# Reshaping a minibinder's interface with a Lichtheimia SCP2 domain

The starting design was a 70-residue helical minibinder that laid its third helix across an SCP2 domain-containing protein from Lichtheimia. All structures and changes in binding described here were predicted, not measured.

Target sequence: MSDIIVPGFKSSELIAELNKAFEGFSEEERAKLIKQVNGIFAFVIKKDGKTETFYVDVKKQGKVTRGGSQKADATITIADKDFVDLAQGKLNGQKAYMSGKLKIKGQIMLAMKLDNVFKSINPTAKL

Starting binder: DEEAAEEAFEDIAGSRSLRRRLSRRQLAIVGRFIYFVAWLAILESGRGIARRIRRLERAFRRYERRLRRD

Co-folded model of the target and the binder:
Amino acid sequence: MSDIIVPGFKSSELIAELNKAFEGFSEEERAKLIKQVNGIFAFVIKKDGKTETFYVDVKKQGKVTRGGSQKADATITIADKDFVDLAQGKLNGQKAYMSGKLKIKGQIMLAMKLDNVFKSINPTAKL
Amino acid sequence: DEEAAEEAFEDIAGSRSLRRRLSRRQLAIVGRFIYFVAWLAILESGRGIARRIRRLERAFRRYERRLRRD
């Protein structure tokens, strides 16, 4: 269940630390963050021909899990090294996306506080 | 989006309870995650991308600086 760390995947160490940070939130603090983020994100991490999938659930539970097949609002596919570089601010996200290092699939329904309100009021997405 | 991210940054940085329970490294990781998901929302919307990302970046840098003050 809480087997997040995968030897050889440096990204798994960062993802495990994110989960440990979430564990430090009180129920009230976690519920507020869930309302602010309101998304489940699948990170499909690749290294040396192997793939590991991590789910960051900030919609229902406020926790991280590894493996399985969950419904995610967005699926992010990236190499282990690039994930670490992005998380450390060493790789520009727009550049990674344009170069194909960062692949994004799915509809990102990021229901951060203001975004949720605007979407429910403006169903036609008046841009 | 960048406004929701700003609110989350301020809530977390201003919480004495969280700052006592979590290390600075853990707070930085949470902040980077929030930055990333807000960044994804901006890209998906396709509107005002450059301006909104600059605002998000400023908010995140402010968050990081605030973590260092204590």

Along that helix, binder Phe33, Phe36, Val37 and Leu40 met hydrophobic residues on the target's strands, including Phe41, Phe43, Ile76 and Ile104. Binder Leu18, Leu22 and Val30 gathered around target Phe25. Salt bridges joined binder Asp11, Arg21 and Arg25 to target Lys32, Glu29 and Glu17, respectively.

Each variant was built from, and compared with, the template, meaning the best design so far. Swaps always refer to the binder, as do residues not marked as the target's.

## 1. Val37Leu and Glu44Tyr

Val37Leu with Glu44Tyr was predicted to render the binder less potent than the starting template. Both larger helix 3 side chains reached further, Leu37 adding target Val37 and Tyr44 adding target Ile104. However, Phe33 left target Phe41, and Asp11 lost its hydrogen bond to target Gln36. The added bulk may have disturbed the existing fit.

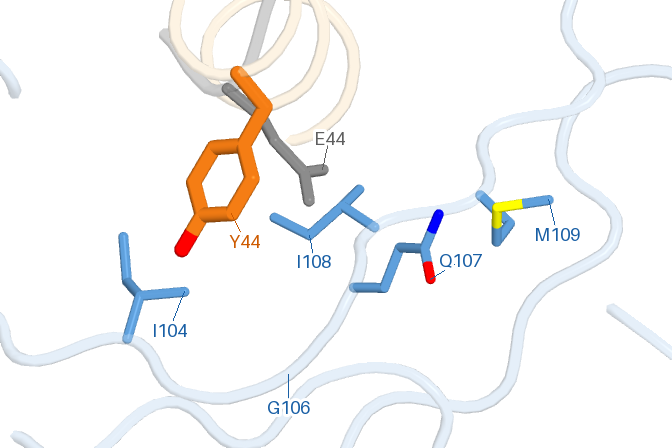
Glu44Tyr, with the old side chain gray, the new one orange, and target residues including Ile104 and Ile108 blue. Each close-up shows one of several predicted models, with close polar atoms joined by dashes; a bond that most other predictions lack is treated as absent in the text.

## 2. Glu7Phe and Leu22Met

With Glu7Phe and Leu22Met in place, the modelled binder appeared to underperform the template. Position 7 still only grazed target Gln36, and loop residue Met22 kept leucine's partners. The losses lay elsewhere and may explain the decline: Asp11's salt bridge to target Lys32, and Gln26's hydrogen bond to target Glu17.

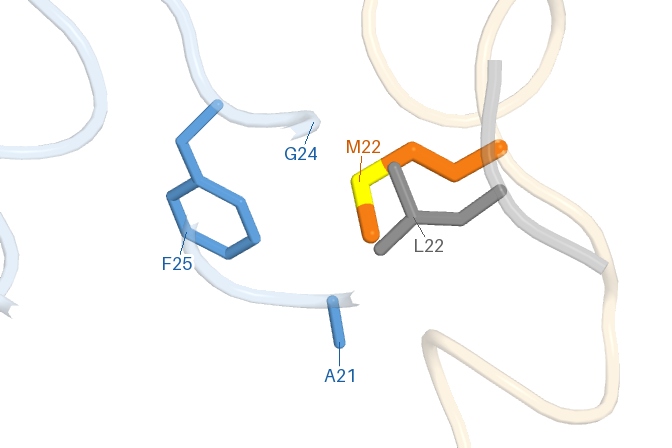
Leu22Met beside target Ala21, Gly24 and Phe25.

## 3. Ser15Asn and Ile29Leu

The predicted affinity of the Ser15Asn and Ile29Leu variant came out ahead, making it the new template. Loop residue Asn15 hydrogen-bonded to target Glu29, which the shorter serine had scarcely reached. In helix 3, Leu29 kept target Glu17 but released target Leu18, and Arg25 lost its salt bridge. The new hydrogen bond may have outweighed these losses, though neither swap was tested alone.

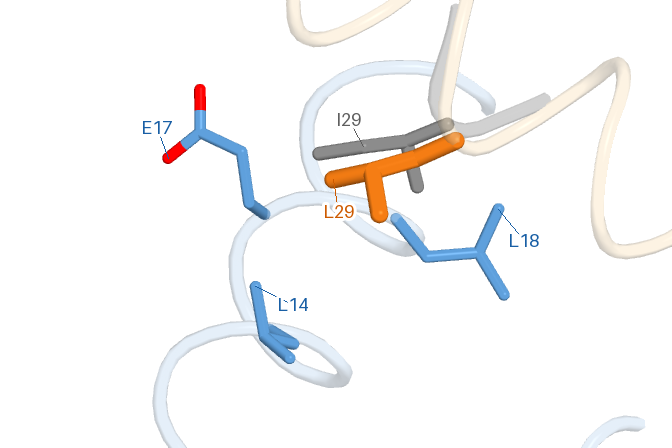
Ile29Leu near target Leu14, Glu17 and Leu18.

## 4. Arg21Asp and Leu29Ile

According to the prediction, the Arg21Asp and Leu29Ile variant bound far worse than the template. From helix 2, Arg21 had paired with target Glu29 and hydrogen-bonded to the backbone of target Gly24. Aspartate, short and negative, did neither. Ile29 restored the starting residue and its contact with target Leu18, so the charge reversal seemed the likelier cause.

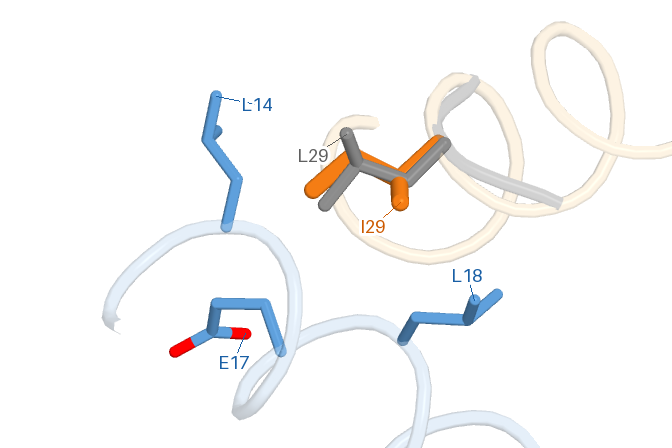
Leu29Ile near target Leu14, Glu17 and Leu18.

## 5. Gln26Met and Arg32Asn

Gln26Met with Arg32Asn was predicted to leave the binder far less potent than the template. Gln26 had hydrogen-bonded to target Glu17, which methionine's side chain cannot do, and the long Arg32 had rested against target Ala87. The variant could not be placed reliably on the target, so its contacts remained unknown.

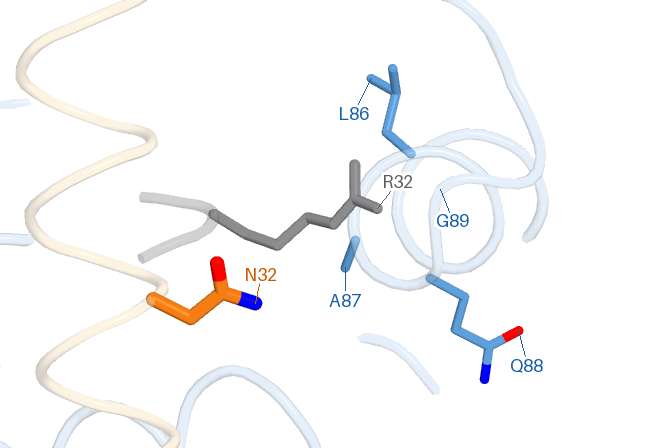
Arg32Asn, overlaid on the template's pose, near target Leu86, Ala87 and Gln88.

## 6. Arg21Met and Ile53Val

With Arg21Met and Ile53Val in place, the binder fell below the template in predicted binding. Methionine offered length without charge, losing the salt bridge to target Glu29 and the hydrogen bond to target Gly24. In helix 4, Val53 gave up only a faint contact with target Gln94. This again suggested that arginine's charged tip mattered.

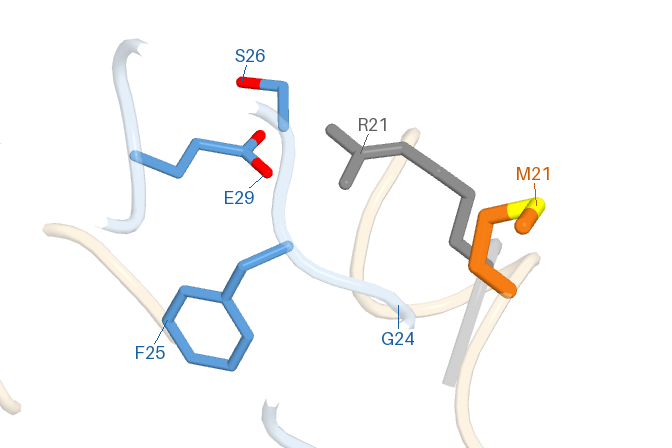
Arg21Met beside target Gly24 and Glu29.

## 7. Ala8Phe and Phe36Met

The computed affinity of the Ala8Phe and Phe36Met variant came out behind the template's. Phe8, in helix 1, settled against target Leu33 and Gln36, but Ile34 lost its contact with the former and Asp11 its hydrogen bond to the latter. Met36 kept target Phe43 while losing target Ile76 and Leu102. Either swap could have been responsible.

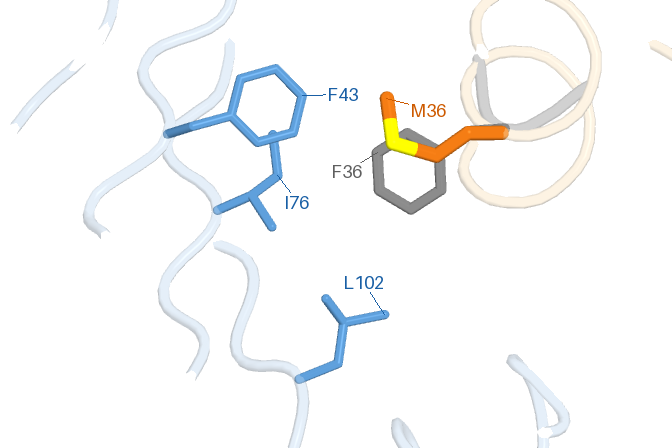
Phe36Met among target Phe43, Ile76 and Leu102.

## 8. Leu18His and Leu22Met

The prediction had the Leu18His and Leu22Met variant binding far worse than the template. His18, in helix 2, gained a hydrogen bond to target Glu29, while Arg21 lost its salt bridge to that residue. Met22 slipped off target Phe25, although Ile12 now reached it. A polar ring may have suited this hydrophobic cluster poorly while competing for arginine's partner.

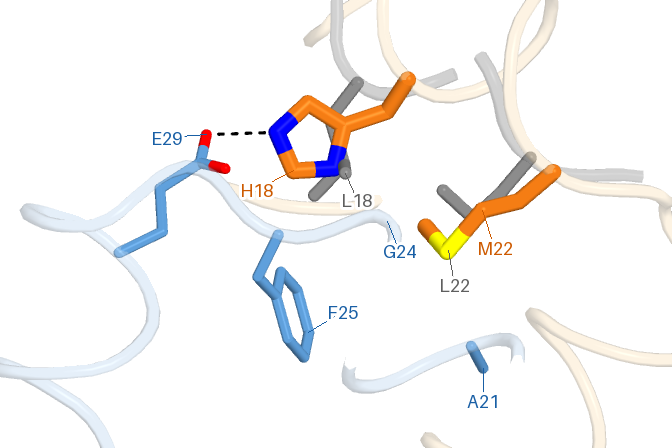
Leu18His and Leu22Met around target Ala21, Gly24, Phe25 and Glu29.

## 9. Ala8Glu and Arg21Tyr

Ala8Glu with Arg21Tyr was predicted to render the binder far less potent than the template. Neither new side chain held a lasting contact, and the binder adopted a different pose. Losing arginine's links to target Gly24 and Glu29 plausibly removed an anchor, although the new charge at position 8 may have contributed.

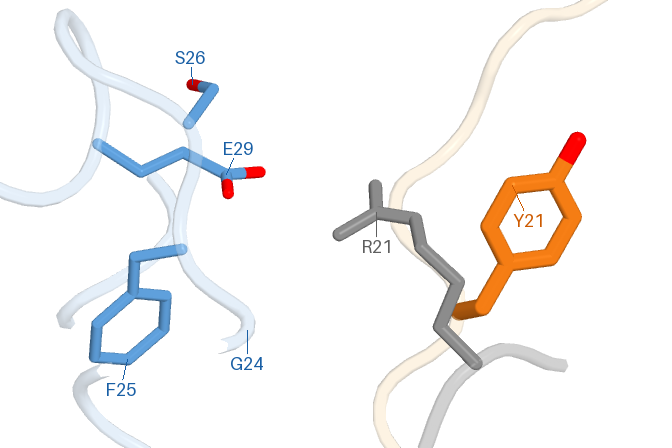
Arg21Tyr with target Gly24, Phe25 and Glu29.

## 10. Leu29Ala and Leu40Ser

With Leu29Ala and Leu40Ser in place, the modelled binder appeared to fall far short of the template. Both swaps shortened helix 3 side chains: Leu29 had lain against target Glu17, and Leu40 against target Phe41 and Ile104. No dependable pose emerged, but a small, polar serine would be expected to cover that hydrophobic pair poorly.

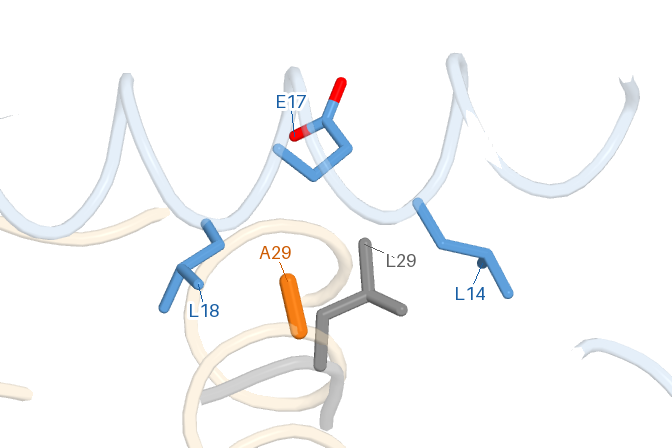
Leu29Ala with target Leu14, Glu17 and Leu18.

## 11. Leu22Arg and Leu40Phe

The predicted affinity of the Leu22Arg and Leu40Phe variant came out far behind the template's. Arginine put a charge where leucine had covered target Ala21, Gly24 and Phe25, while phenylalanine kept position 40 hydrophobic but enlarged it. The charge was a plausible culprit, though the pose was too uncertain to show what either swap did.

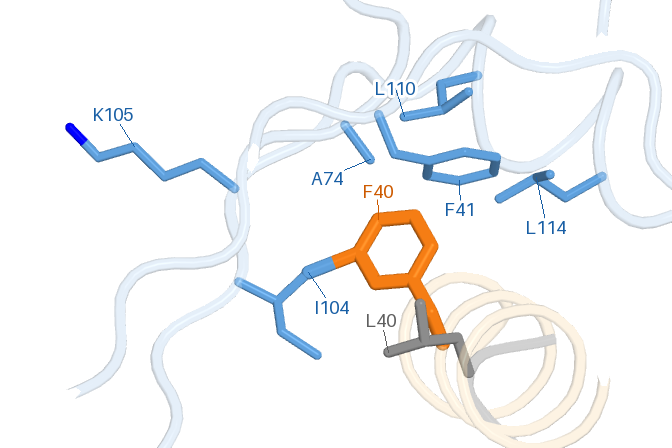
Leu40Phe with target Phe41, Ala74 and Ile104.

## 12. Ala4Leu and Val37Ala

According to the prediction, the Ala4Leu and Val37Ala variant bound better than the template, and both swaps were carried forward. Ala37 kept target Phe41 but released target Val37. Leu4, like alanine, only brushed target Gln36, while nearby Glu7 gained a salt bridge to target Lys32. Given the earlier decline with Leu37, position 37 may prefer a small residue, though neither variant isolated it.

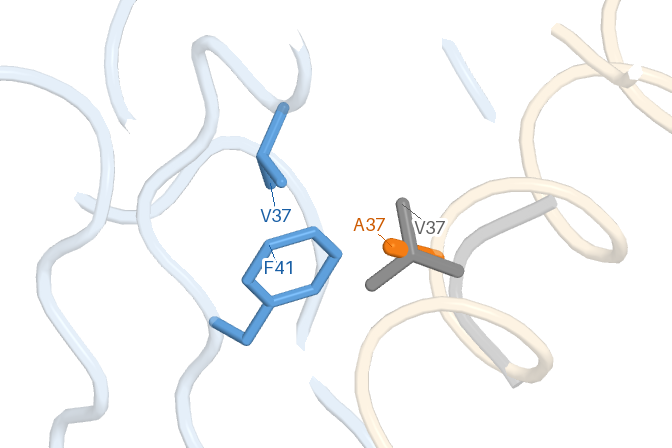
Val37Ala facing target Val37 and Phe41.

## 13. Arg32Phe and Leu43Arg

Arg32Phe with Leu43Arg was predicted to make the binder less potent than the template. Phe32 spread from target Ala87 onto target Leu86, and Arg43 reached target Tyr97 where leucine had lacked a steady partner. Packing grew elsewhere too, but Glu7 lost its salt bridge. That loss, or the cost of partly burying arginine, may have outweighed the gains.

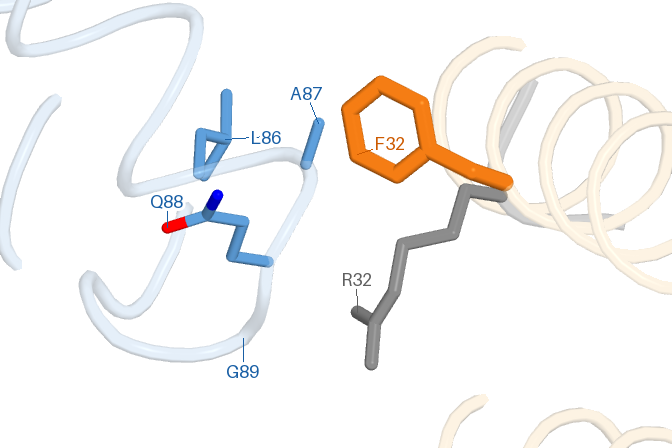
Arg32Phe beside target Leu86 and Ala87.

## 14. Asp1Ser and Ala50Pro

With Asp1Ser and Ala50Pro in place, the modelled binder appeared to outbind the template, and replaced it. Position 1 had no stable contact before or after. Pro50, in helix 4, met target Ile121, which alanine had not, while Leu4 settled onto target Gln36 and Trp39 onto target Phe118. Proline often disrupts helices, but here its nonpolar ring may have improved the seating. A contribution from Ser1 could not be excluded.

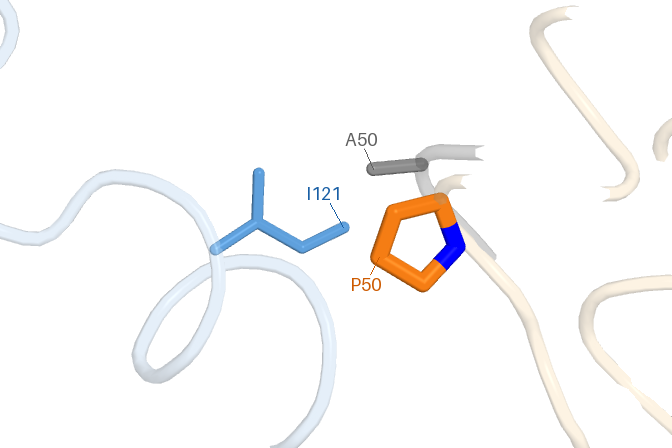
Ala50Pro next to target Ile121.

## 15. Leu43Ile and Glu44Arg

The computed affinity of the Leu43Ile and Glu44Arg variant came out about even, so the template stayed. Leu43 and Glu44 had rested on target Leu114 and Leu110, respectively, whereas their replacements only skimmed target Ile104. Trp39 exchanged target Phe118 for target Tyr97. Tolerance of a charge reversal suggested that position 44 did not need an acid.

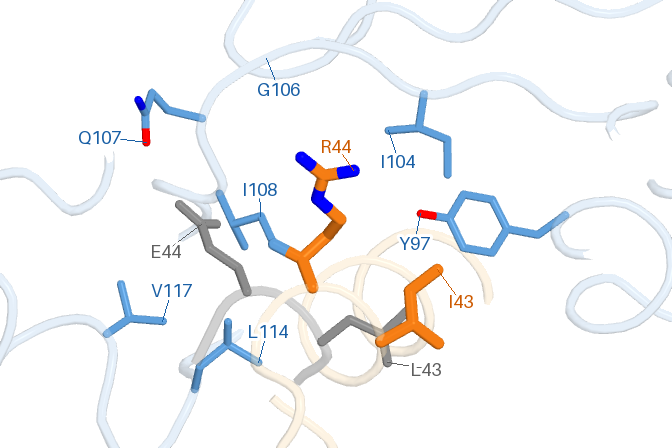
Leu43Ile and Glu44Arg with target Tyr97, Ile104 and Leu114.

## 16. Leu18Ala and Glu44Gln

The prediction had the Leu18Ala and Glu44Gln variant binding far worse than the template. Ala18 still touched target Phe25 but no longer target Glu29, and Gln44 moved to target Ile108 and Met112. The pose shifted, and the losses included Glu7's salt bridge and Trp39's contact with target Phe118. Since position 44 had accepted arginine, trimming Leu18 seemed the likelier cause.

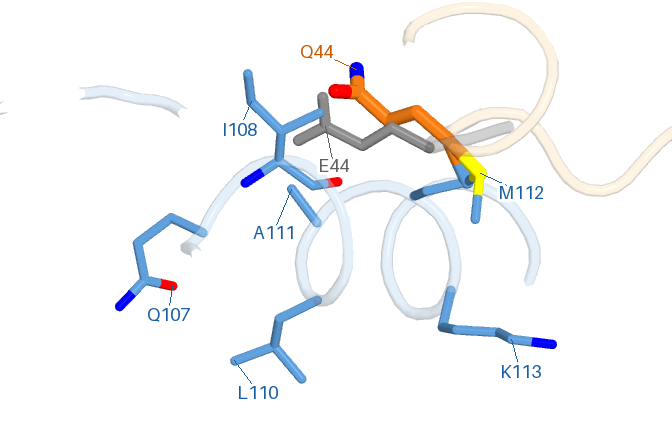
Glu44Gln near target Ile108, Leu110 and Met112.

## 17. Leu40Tyr and Leu43Met

Leu40Tyr with Leu43Met was predicted to leave the binder about as potent as the template, and neither swap was kept. Tyr40 retained target Phe41 and Ile104, added target Ala74, and hydrogen-bonded to the backbone of target Asp73. Met43 lost target Leu114 and Glu44 lost target Leu110, perhaps offsetting those gains. An aromatic ring thus fitted at position 40, casting more suspicion on Leu22Arg in variant 11.

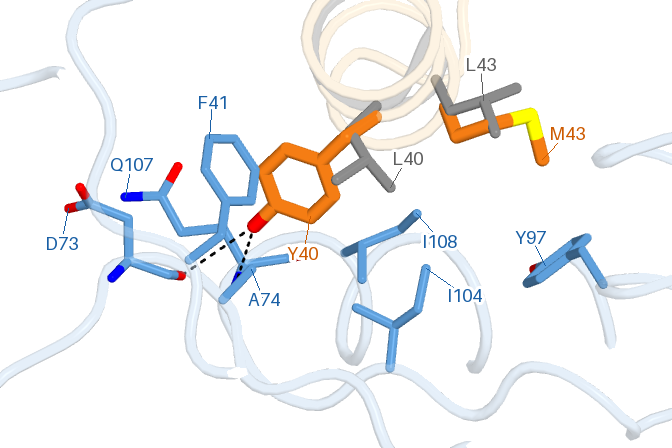
Leu40Tyr and Leu43Met among target Phe41, Asp73, Ala74, Tyr97 and Ile104.

## 18. Ala8Tyr and Arg25Val

With Ala8Tyr and Arg25Val in place, the binder was predicted to underperform the template. Val25 surrendered only a marginal contact with target Leu14. Tyr8 pressed against target Leu33 and Gln36, but Leu4 left target Gln36, and both Glu7's salt bridge and Asp11's packing with target Lys32 disappeared. As with Phe8, a large ring may have crowded its helix 1 neighbours.

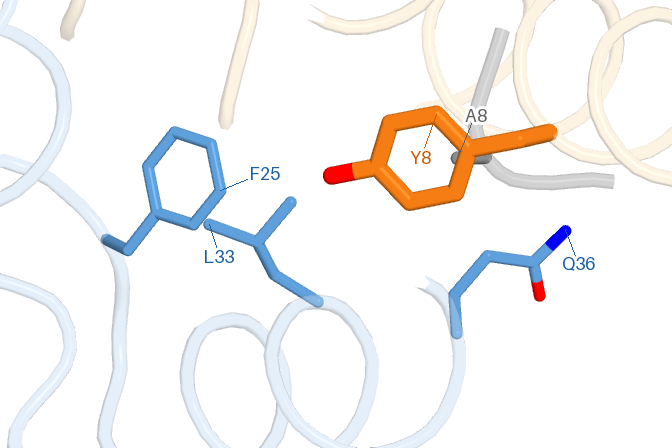
Ala8Tyr near target Phe25, Leu33 and Gln36.

## 19. Phe36Ala and Glu44Gly

The predicted affinity of the Phe36Ala and Glu44Gly variant came out roughly level with the template's, and the swaps were not adopted. Ala36 gave up target Phe43 and Ile76, and Gly44 hardly reached target Leu110, while Phe33 gained target Val37. The contacts did not explain why removing so much packing cost so little. The result did suggest that Phe8, more than Met36, had hurt variant 7.

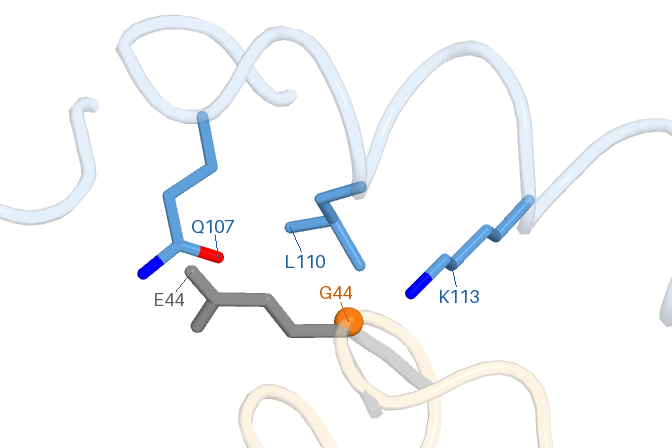
Glu44Gly near target Gln107, Leu110 and Lys113.

## The final design

The best design was variant 14, which carried Asp1Ser, Ala4Leu, Ser15Asn, Ile29Leu, Val37Ala and Ala50Pro. It was predicted to bind far better than the starting design, with a confidently modelled interface.

Final binder: SEELAEEAFEDIAGNRSLRRRLSRRQLALVGRFIYFAAWLAILESGRGIPRRIRRLERAFRRYERRLRRD

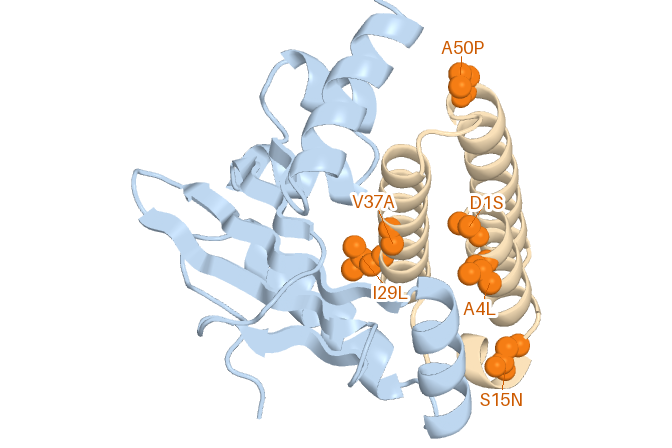
The final complex, with the target pale blue, the binder pale orange, and side chains that differ from the start as orange spheres.

## What this target wants from a binder

The predictions favored a hydrophobic helix face against the target's strands. Phe33 and Trp39 made broad contacts, though neither was varied. Position 40 appeared to need a sizeable side chain, leucine or tyrosine, over target Phe41 and Ile104, while alanine sufficed at 37. Positions 36, 43 and 44 were more forgiving, although variants with Met36, Arg43 or Tyr44 fell behind.

Around target Phe25 and Glu29, the predictions consistently favored leucines at 18 and 22 and arginine at 21: every variant that replaced any of them fared worse. Improvements came with asparagine at 15 bonding to target Glu29, Glu7 joining Asp11 at target Lys32, and proline at 50 meeting target Ile121.

Because swaps came in pairs, these preferences remain inferences. On that footing, the predictions argued against large rings at 8, shrinking 29 and 40 together, replacing Gln26 and Arg32 together, and adding bulk at the expense of existing salt bridges and hydrogen bonds.